The target is a nuclear transport factor 2 family protein from Alphaproteobacteria.

Target sequence: MKNLELIQFAFNHLNSKEMHAISESFSPNFSFSTPRFKSLNFEQYCEYIDFVSSILEANVKQVSFSDRGVFTIKVSFNIVDNSSKYQKNLEAIGKVIIQDNLIQSLNITYKANQLDLKIIMKIAASIVNHFKNLGLNN

Starting minibinder sequence: QEPMSPFEIAREFIDAAVDDMYELLIENDNYEVPPKEYKELYKILKKLKKYVSSKAKKYIKILLSKIKEKMAEAGEDFDFDDDDDDFDDD

Predicted complex (target, then binder):
Amino acid sequence: MKNLELIQFAFNHLNSKEMHAISESFSPNFSFSTPRFKSLNFEQYCEYIDFVSSILEANVKQVSFSDRGVFTIKVSFNIVDNSSKYQKNLEAIGKVIIQDNLIQSLNITYKANQLDLKIIMKIAASIVNHFKNLGLNN
Amino acid sequence: QEPMSPFEIAREFIDAAVDDMYELLIENDNYEVPPKEYKELYKILKKLKKYVSSKAKKYIKILLSKIKEKMAEAGEDFDFDDDDDDFDDD
């Protein structure tokens, strides 16, 4: 099934350049959500992926067909800090809705109890650096 | 309908991180943190203040106060006030 291949390709190579290259496979009304982010459009999703890819690598572990056009994916997020040789995996569940051969929505869920303080500190430090790279002034 | 800016996305990440820190350090009496990590966390939280939502600023104030308390309990001589002379004035 072409939709399954698209899902696997898109989530195995998460960065904004690859997402823009397949932008025509996304609905104009595409919506991305996580527990903390609601209804991001495609451009915002690409920016989210750019930011997230600087911190972690996402690997699709499993894709299951739930209903017509509805897919459940298991995603493993690998957080690596080479300077401290730290590595941690986080598990998440994604729900993908495909309609008319276009990705209509992606909803990611995860359990926060997989985080520890060191991971949270690395994420926070990366966010501070990200703000500096966006040119945000005091 | 306006799209969320990169700034708003990054702010949501910060708010999420602050919420997780608050749960871990304030709501959990048993989570032990080495003094060196408290010093690093203090510095990161001070930098985050300028970028966060009003809710997250409140949580950061509580977290900073907890860090000062824990460092004092550990007998650490850390000067928290030297890093706090930025001006937020009018």

All structures and outcomes described here were computed, and none was measured in an experiment.

Trial 1 made the substitutions F13K and L25V in the binder's first helix and L48E in its second. The starting design could not be placed reliably on the target, so the old residues had no known partners. The variant scored below the start. Its placement was also uncertain, leaving no contacts to explain why.

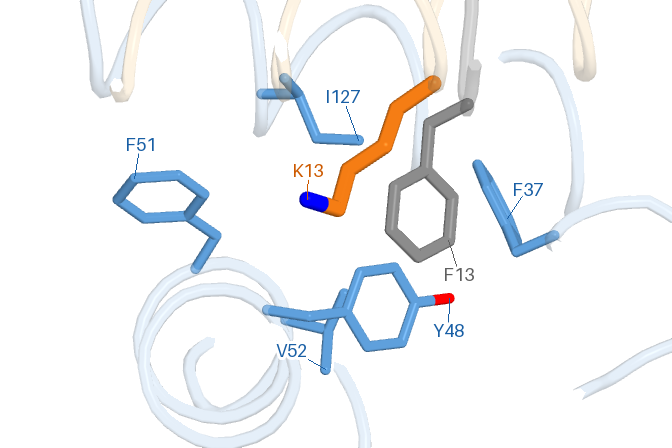
F13K is shown with target residues F37, Y48, F51, V52 and I127, with the old side chain in gray, the new one in orange and the target's residues in blue. Dashes in these pictures mark polar contacts in a single prediction; the text follows the consensus of the predictions, so the two can differ.

Trial 2 returned to the start with D15V, M21K and K50R, again at positions without assignable contacts. Predicted binding was weaker. The model still found no dependable binding arrangement, so the cause is unclear.

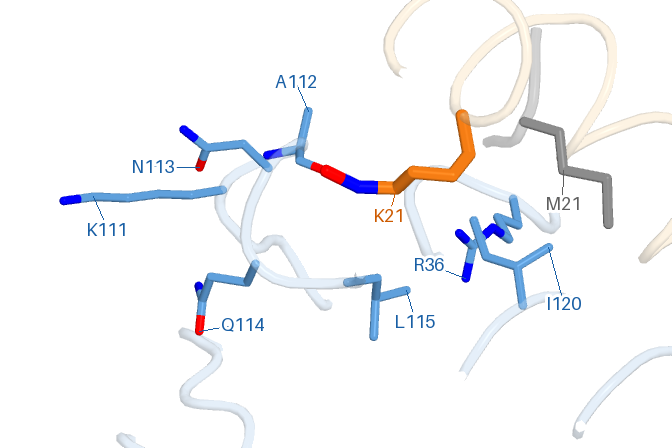
M21K is shown with target residues R36, L115 and I120, with the old binder laid onto the new pose.

Trial 3 replaced two charged residues of the start, neither with a known partner, through E12Y in the first helix and K47L in the second. Predicted binding was far stronger, and this became the best design so far. The binder now had a defined position: Y12 rested against the target's F37 and hydrogen-bonded to the backbone of its K38, while L47 met its V128. Exchanging charges for largely nonpolar side chains probably suited these hydrophobic patches, though neither substitution was tested alone.

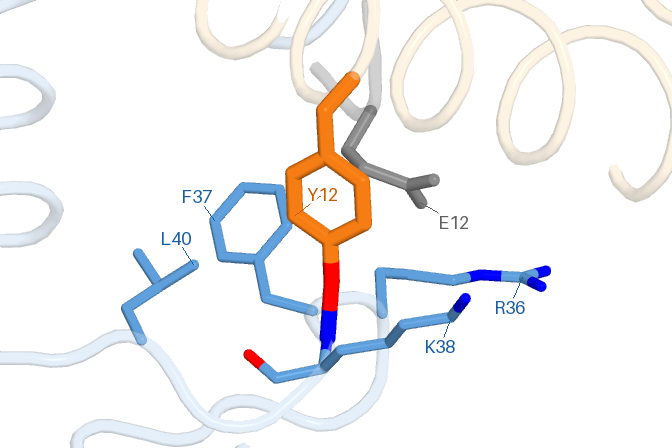
E12Y is shown with target residues R36, F37, K38 and L40.

Trial 4 added D20E, E37D and I44L. D20 had formed a salt bridge with the target's R36 and touched its I120. In the second helix, E37 had only grazed the target's L117 and M121, and I44 had contacted M121. The variant scored above the best design so far and replaced it. E20 kept both partners, D37 formed a salt bridge with the target's K118, and L44 reached A125 as well as M121. The new charge pair, a better nonpolar fit or both may have helped.

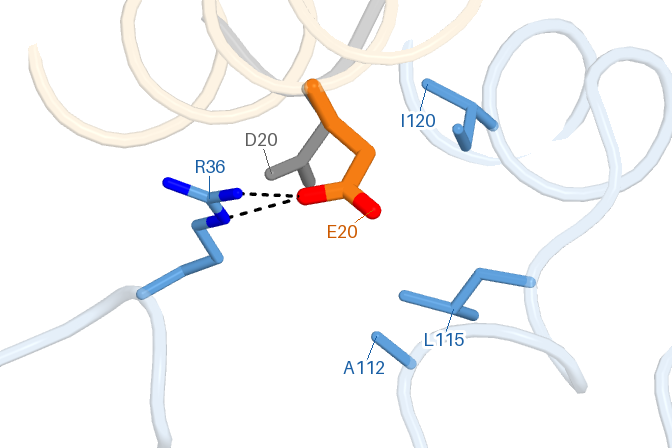
D20E is shown with target residues R36, L115 and I120.

Trial 5 tried P6F, F13S and L48M. P6 had touched the target's F131 and L136, F13 had nestled among its F37, L40, Y48 and F51, and L48 had met its A124. The set was predicted to impair binding greatly and was dropped. F6 shifted to the target's E47, F51 and H130, M48 stayed on A124, and S13 retained only F37. A small polar serine probably left the aromatic pocket unfilled, although the ring at position 6 may also have cost something.

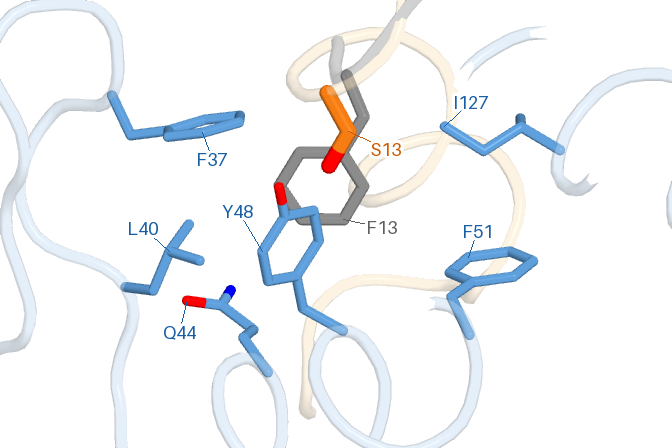
F13S is shown with target residues F37, L40, Y48 and F51.

Trial 6 paired P3N, at a loop position with no lasting target contact, with F13L in that same pocket. Predicted binding was essentially unchanged, and the trial 4 design stayed. N3 remained free, while L13 lost the target's L40 but kept F37, Y48 and F51. Leucine apparently supplied enough hydrophobic bulk without a ring.

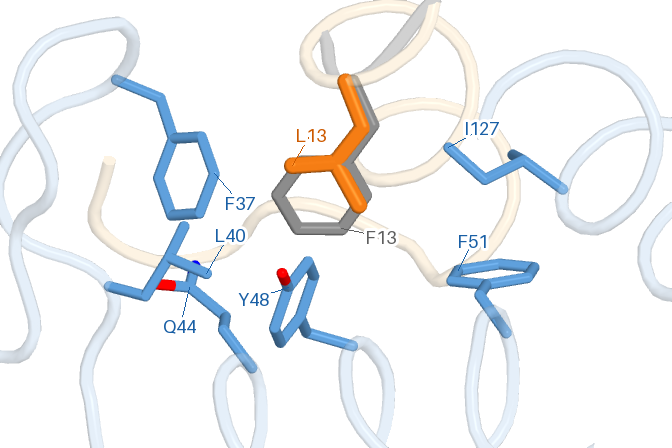
F13L is shown with target residues F37, L40, Y48 and F51.

Trial 7 combined I14F, Y31A and E40N. I14 had lain against the target's I127 and V128. Y31, in a loop, had touched the target's L117 and hydrogen-bonded to its backbone, and E40 had paired with its K118 and touched M121. The variant scored far below the best design so far. F14 additionally reached the target's A124, but A31 made no stable contact and N40 only brushed M121. Losing the hydrogen bond and salt bridge is a plausible cause, as is crowding by the new ring.

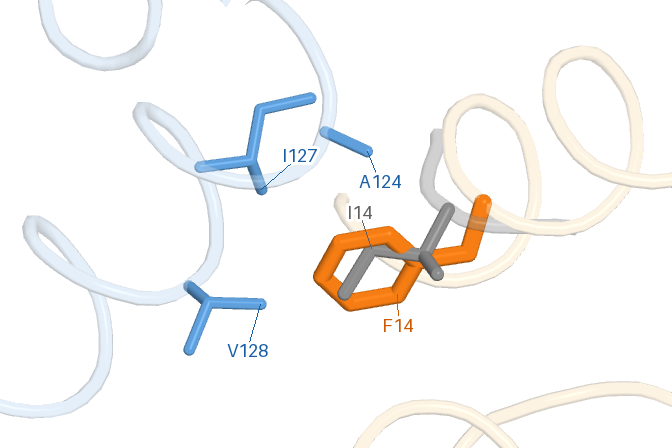
I14F is shown with target residues A124, I127 and V128.

Trial 8 made two loop substitutions, E2K and Y51L. E2 had no steady partner, whereas Y51 had leaned on the target's V128 and F131. The pair was predicted to impair binding and was not kept. K2 stayed free and L51 hardly reached V128. The binder's L47 and L48 lost their contacts, although its E40 gained a salt bridge with the target's K122. The second helix may have been seated less well, but the contacts do not single out either substitution.

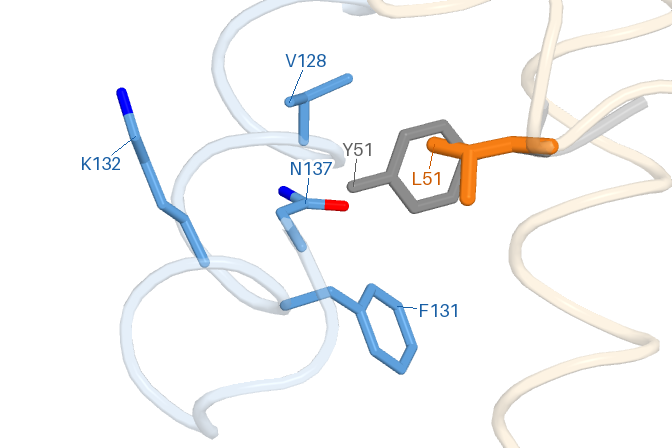
Y51L is shown with target residues V128, F131 and K132.

Trial 9 introduced I9R, L25K and E40F. I9 had contacted the target's E47 and F51, L25 its L117, and E40 its K118 and M121. Predicted binding was far weaker, and the binder could no longer be placed with confidence. Putting charges at two nonpolar contacts while removing a salt bridge probably undermined several parts of the interface together.

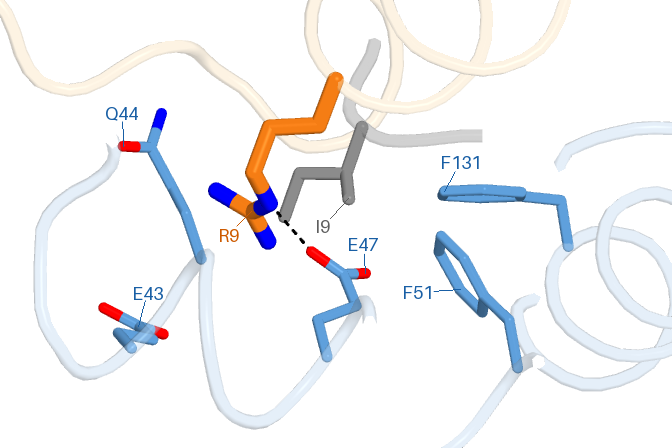
I9R is shown with target residues Q44, E47 and F51.

Trial 10 changed the first helix with I9F, Y12M and E20A. I9 had met the target's E47 and F51, Y12 its F37, L40 and K38 backbone, and E20 its R36 and I120. This design scored far below the best design so far. F9 spread onto the target's L40 and Y48, but M12 kept only F37 and A20 only I120. Neither methionine nor alanine can supply the lost hydrogen bond or salt bridge, and the extra nonpolar contact apparently did not compensate.

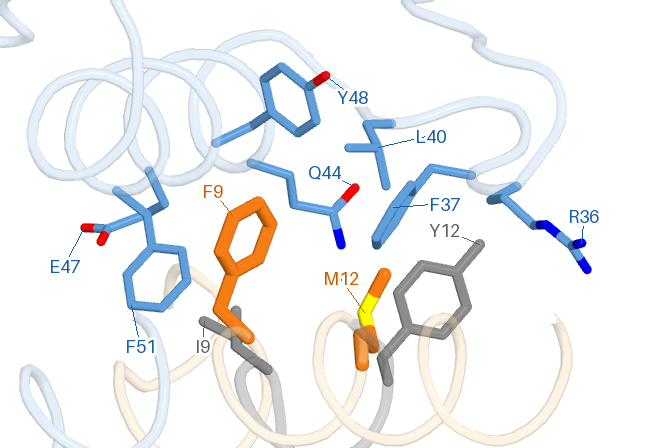
I9F and Y12M are shown with target residues F37, L40, E47, Y48 and F51.

Trial 11 tested F7L and L41Q. F7 had touched the target's F131, and L41, in the second helix, its L117 and M121. The substitutions were predicted to impair binding severely and were discarded. L7 still met F131, but Q41 lost L117, and the binder's Y31 lost its hydrogen bond to that residue's backbone. A polar amide in this hydrophobic cluster is the likelier culprit, though it was not isolated.

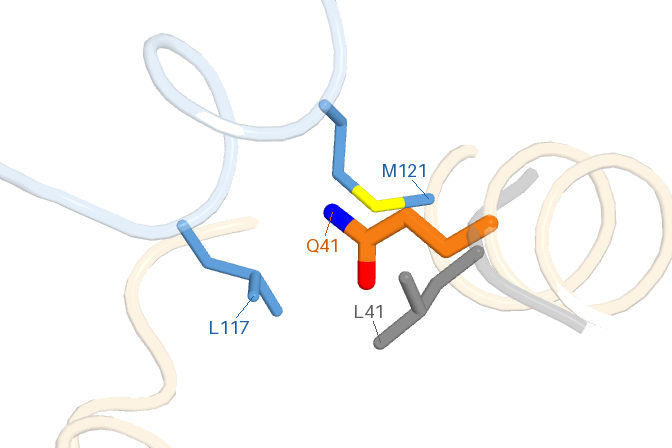
L41Q is shown with target residues L117 and M121.

Trial 12 applied P3N, F7K and I9L, still on the trial 4 design. P3 had been free, F7 had touched the target's F131, and I9 its E47 and F51. Predicted binding was stronger, making this the best design so far. N3 remained free, K7 kept F131, L9 lay against the target's Q44 and E47, and the binder's F13 also reached the target's I127. The first helix may have settled more snugly, with lysine's carbon chain standing in for the ring, but the credit cannot be divided.

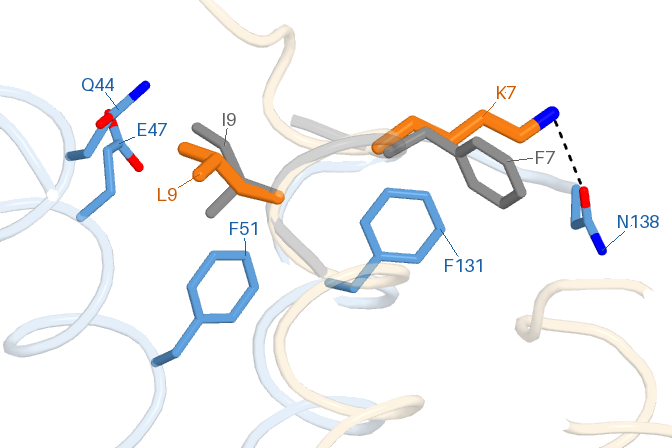
I9L and F7K are shown with target residues Q44, E47, F51 and F131.

Trial 13 made K7H, F13W and E20D in the new design. K7 had contacted the target's F131, F13 its aromatic pocket, and E20 its R36 and I120. The variant scored far below the best design so far. H7 kept F131 and D20 formed a salt bridge with R36, while W13 gained the target's E47 but lost L40 and I127. Tryptophan may have been too large to sit properly, although the other substitutions could have contributed.

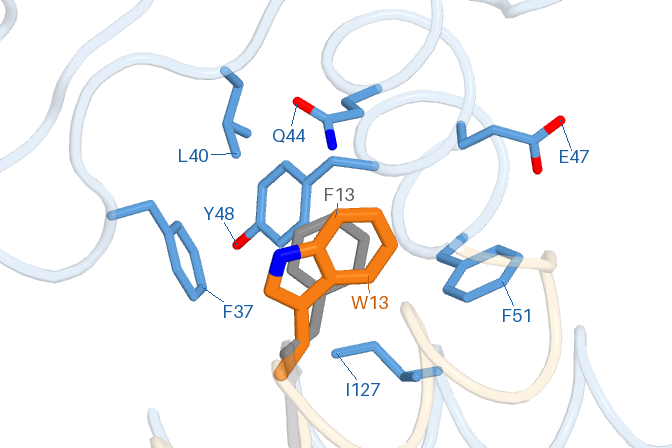
F13W is shown with target residues F37, L40, E47, Y48, F51 and I127.

Trial 14 brought in A16N, D29P and M71L. Of the old residues, only A16 had a steady partner, the target's F37. The variant scored about level with the best design so far and was not adopted. N16 kept F37 and hydrogen-bonded to the backbone of the target's R36, while P29 and L71 made no lasting contact. The new bond may only have repaid the cost of taking the amide out of water.

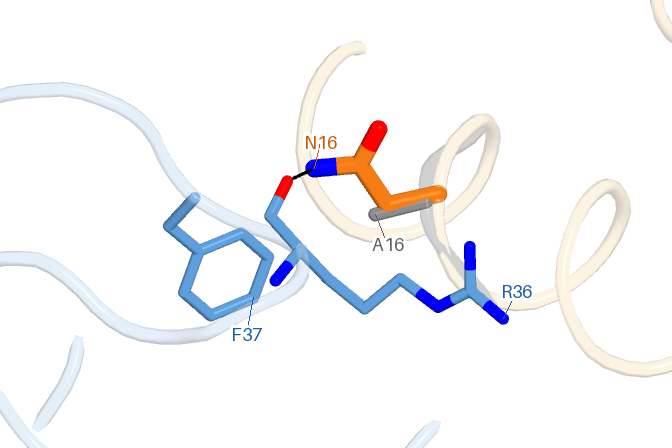
A16N is shown with target residues R36 and F37.

Trial 15 combined F13L with the loop substitutions Y51N and S53N. F13 had filled the aromatic pocket, Y51 had touched the target's V128 and F131, and S53 had been free. Predicted binding hardly changed, so the trial 12 design stood. L13 kept every partner except the target's L40, N51 only skimmed F131, and N53 stayed free. Leucine again seemed adequate at position 13. Y51 appeared dispensable here, so the loss of its ring alone is a doubtful explanation for trial 8.

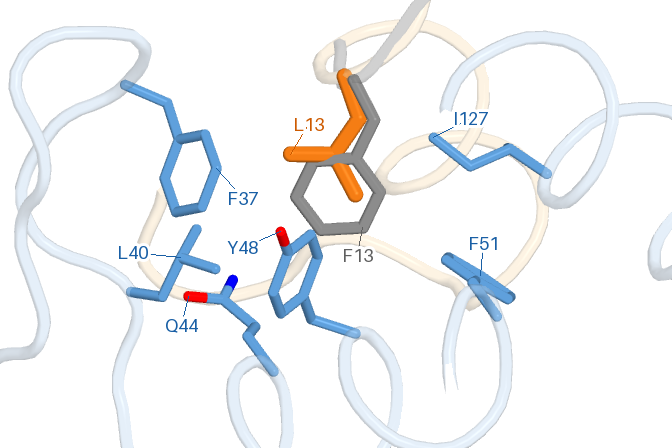
F13L is shown with target residues F37, L40, Y48, F51 and I127.

Trial 16 tried F13Q, I14V and K50L. F13 had occupied the pocket, I14 had met the target's I127 and V128, and K50 had no steady partner. Predicted binding was much weaker. Q13 touched the same target residues as L13 had, V14 lost V128, and L50 made no stable contact. Reaching the pocket is probably not enough if the side chain is polar, and the shorter valine may have added to the loss.

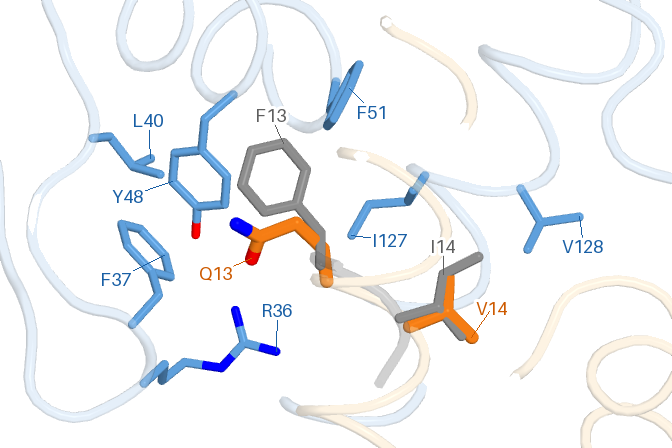
F13Q and I14V are shown with target residues F37, Y48, F51, I127 and V128.

Trial 17 made L25D, V33A and L44M. L25 and the loop residue V33 had both contacted the target's L117, and L44 its M121 and A125. The variant scored far below the best design so far. D25 and A33 lost contact with the target, M44 kept only M121, and the binder's Y31 again lost its hydrogen bond. Stripping hydrophobic cover from L117 probably loosened this end of the interface.

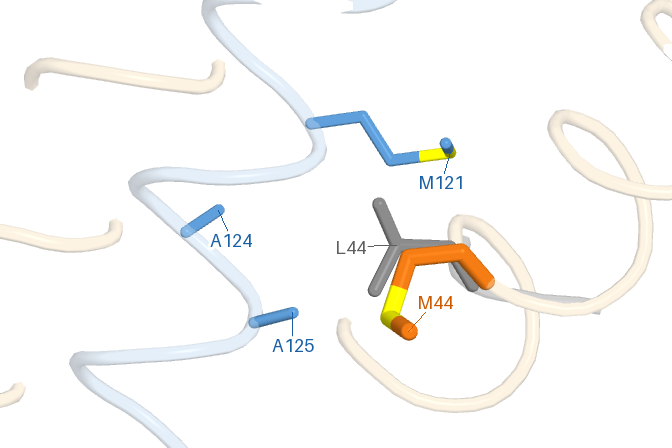
L44M is shown with target residues M121, A124 and A125.

The best design overall came from trial 12. It carried E12Y, K47L, D20E, E37D, I44L, P3N, F7K and I9L, scored far above the start and had a confidently predicted interface.

Final sequence: QENMSPKELARYFIDAAVDEMYELLIENDNYEVPPKDYKELYKLLKLLKKYVSSKAKKYIKILLSKIKEKMAEAGEDFDFDDDDDDFDDD

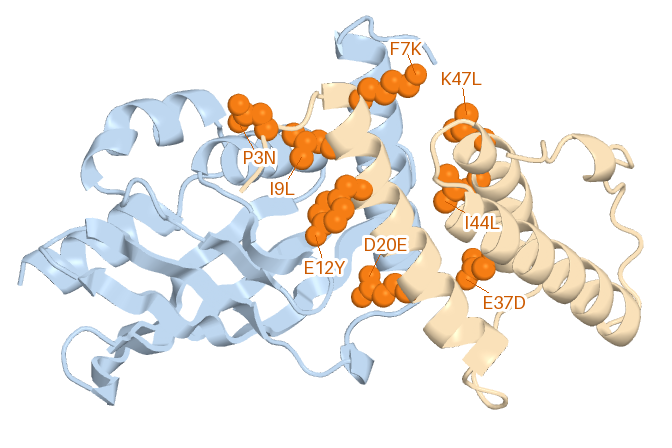
The final complex is shown with the target in pale blue, the binder in pale orange and the side chains that differ from the start as orange spheres.

Against this target, the predictions favor a binder that covers two hydrophobic regions and makes polar contacts at their edges. The pocket formed by the target's F37, L40, Y48, F51 and I127 suits phenylalanine or leucine at binder position 13. Next to it, the favored design has leucine at 9 and tyrosine at 12, which hydrogen-bonds to the target's K38 backbone.

Along the target's helix from L117 to F131, the predictions favor aliphatic side chains at binder positions 14, 25, 33, 41, 44 and 47, with tyrosine at 31 bonding to the L117 backbone. Acidic residues fit the rim, where the binder's E20 and E23 lie against the target's R36, and its D37 and E40 pair with the target's K118.

Designs fared poorly with serine, glutamine or tryptophan at position 13, with polar or charged replacements around the target's L117, or without the tyrosine at 12 or 31. Because substitutions always came in groups, these are patterns rather than isolated effects. Added contacts alone did not ensure stronger predicted binding.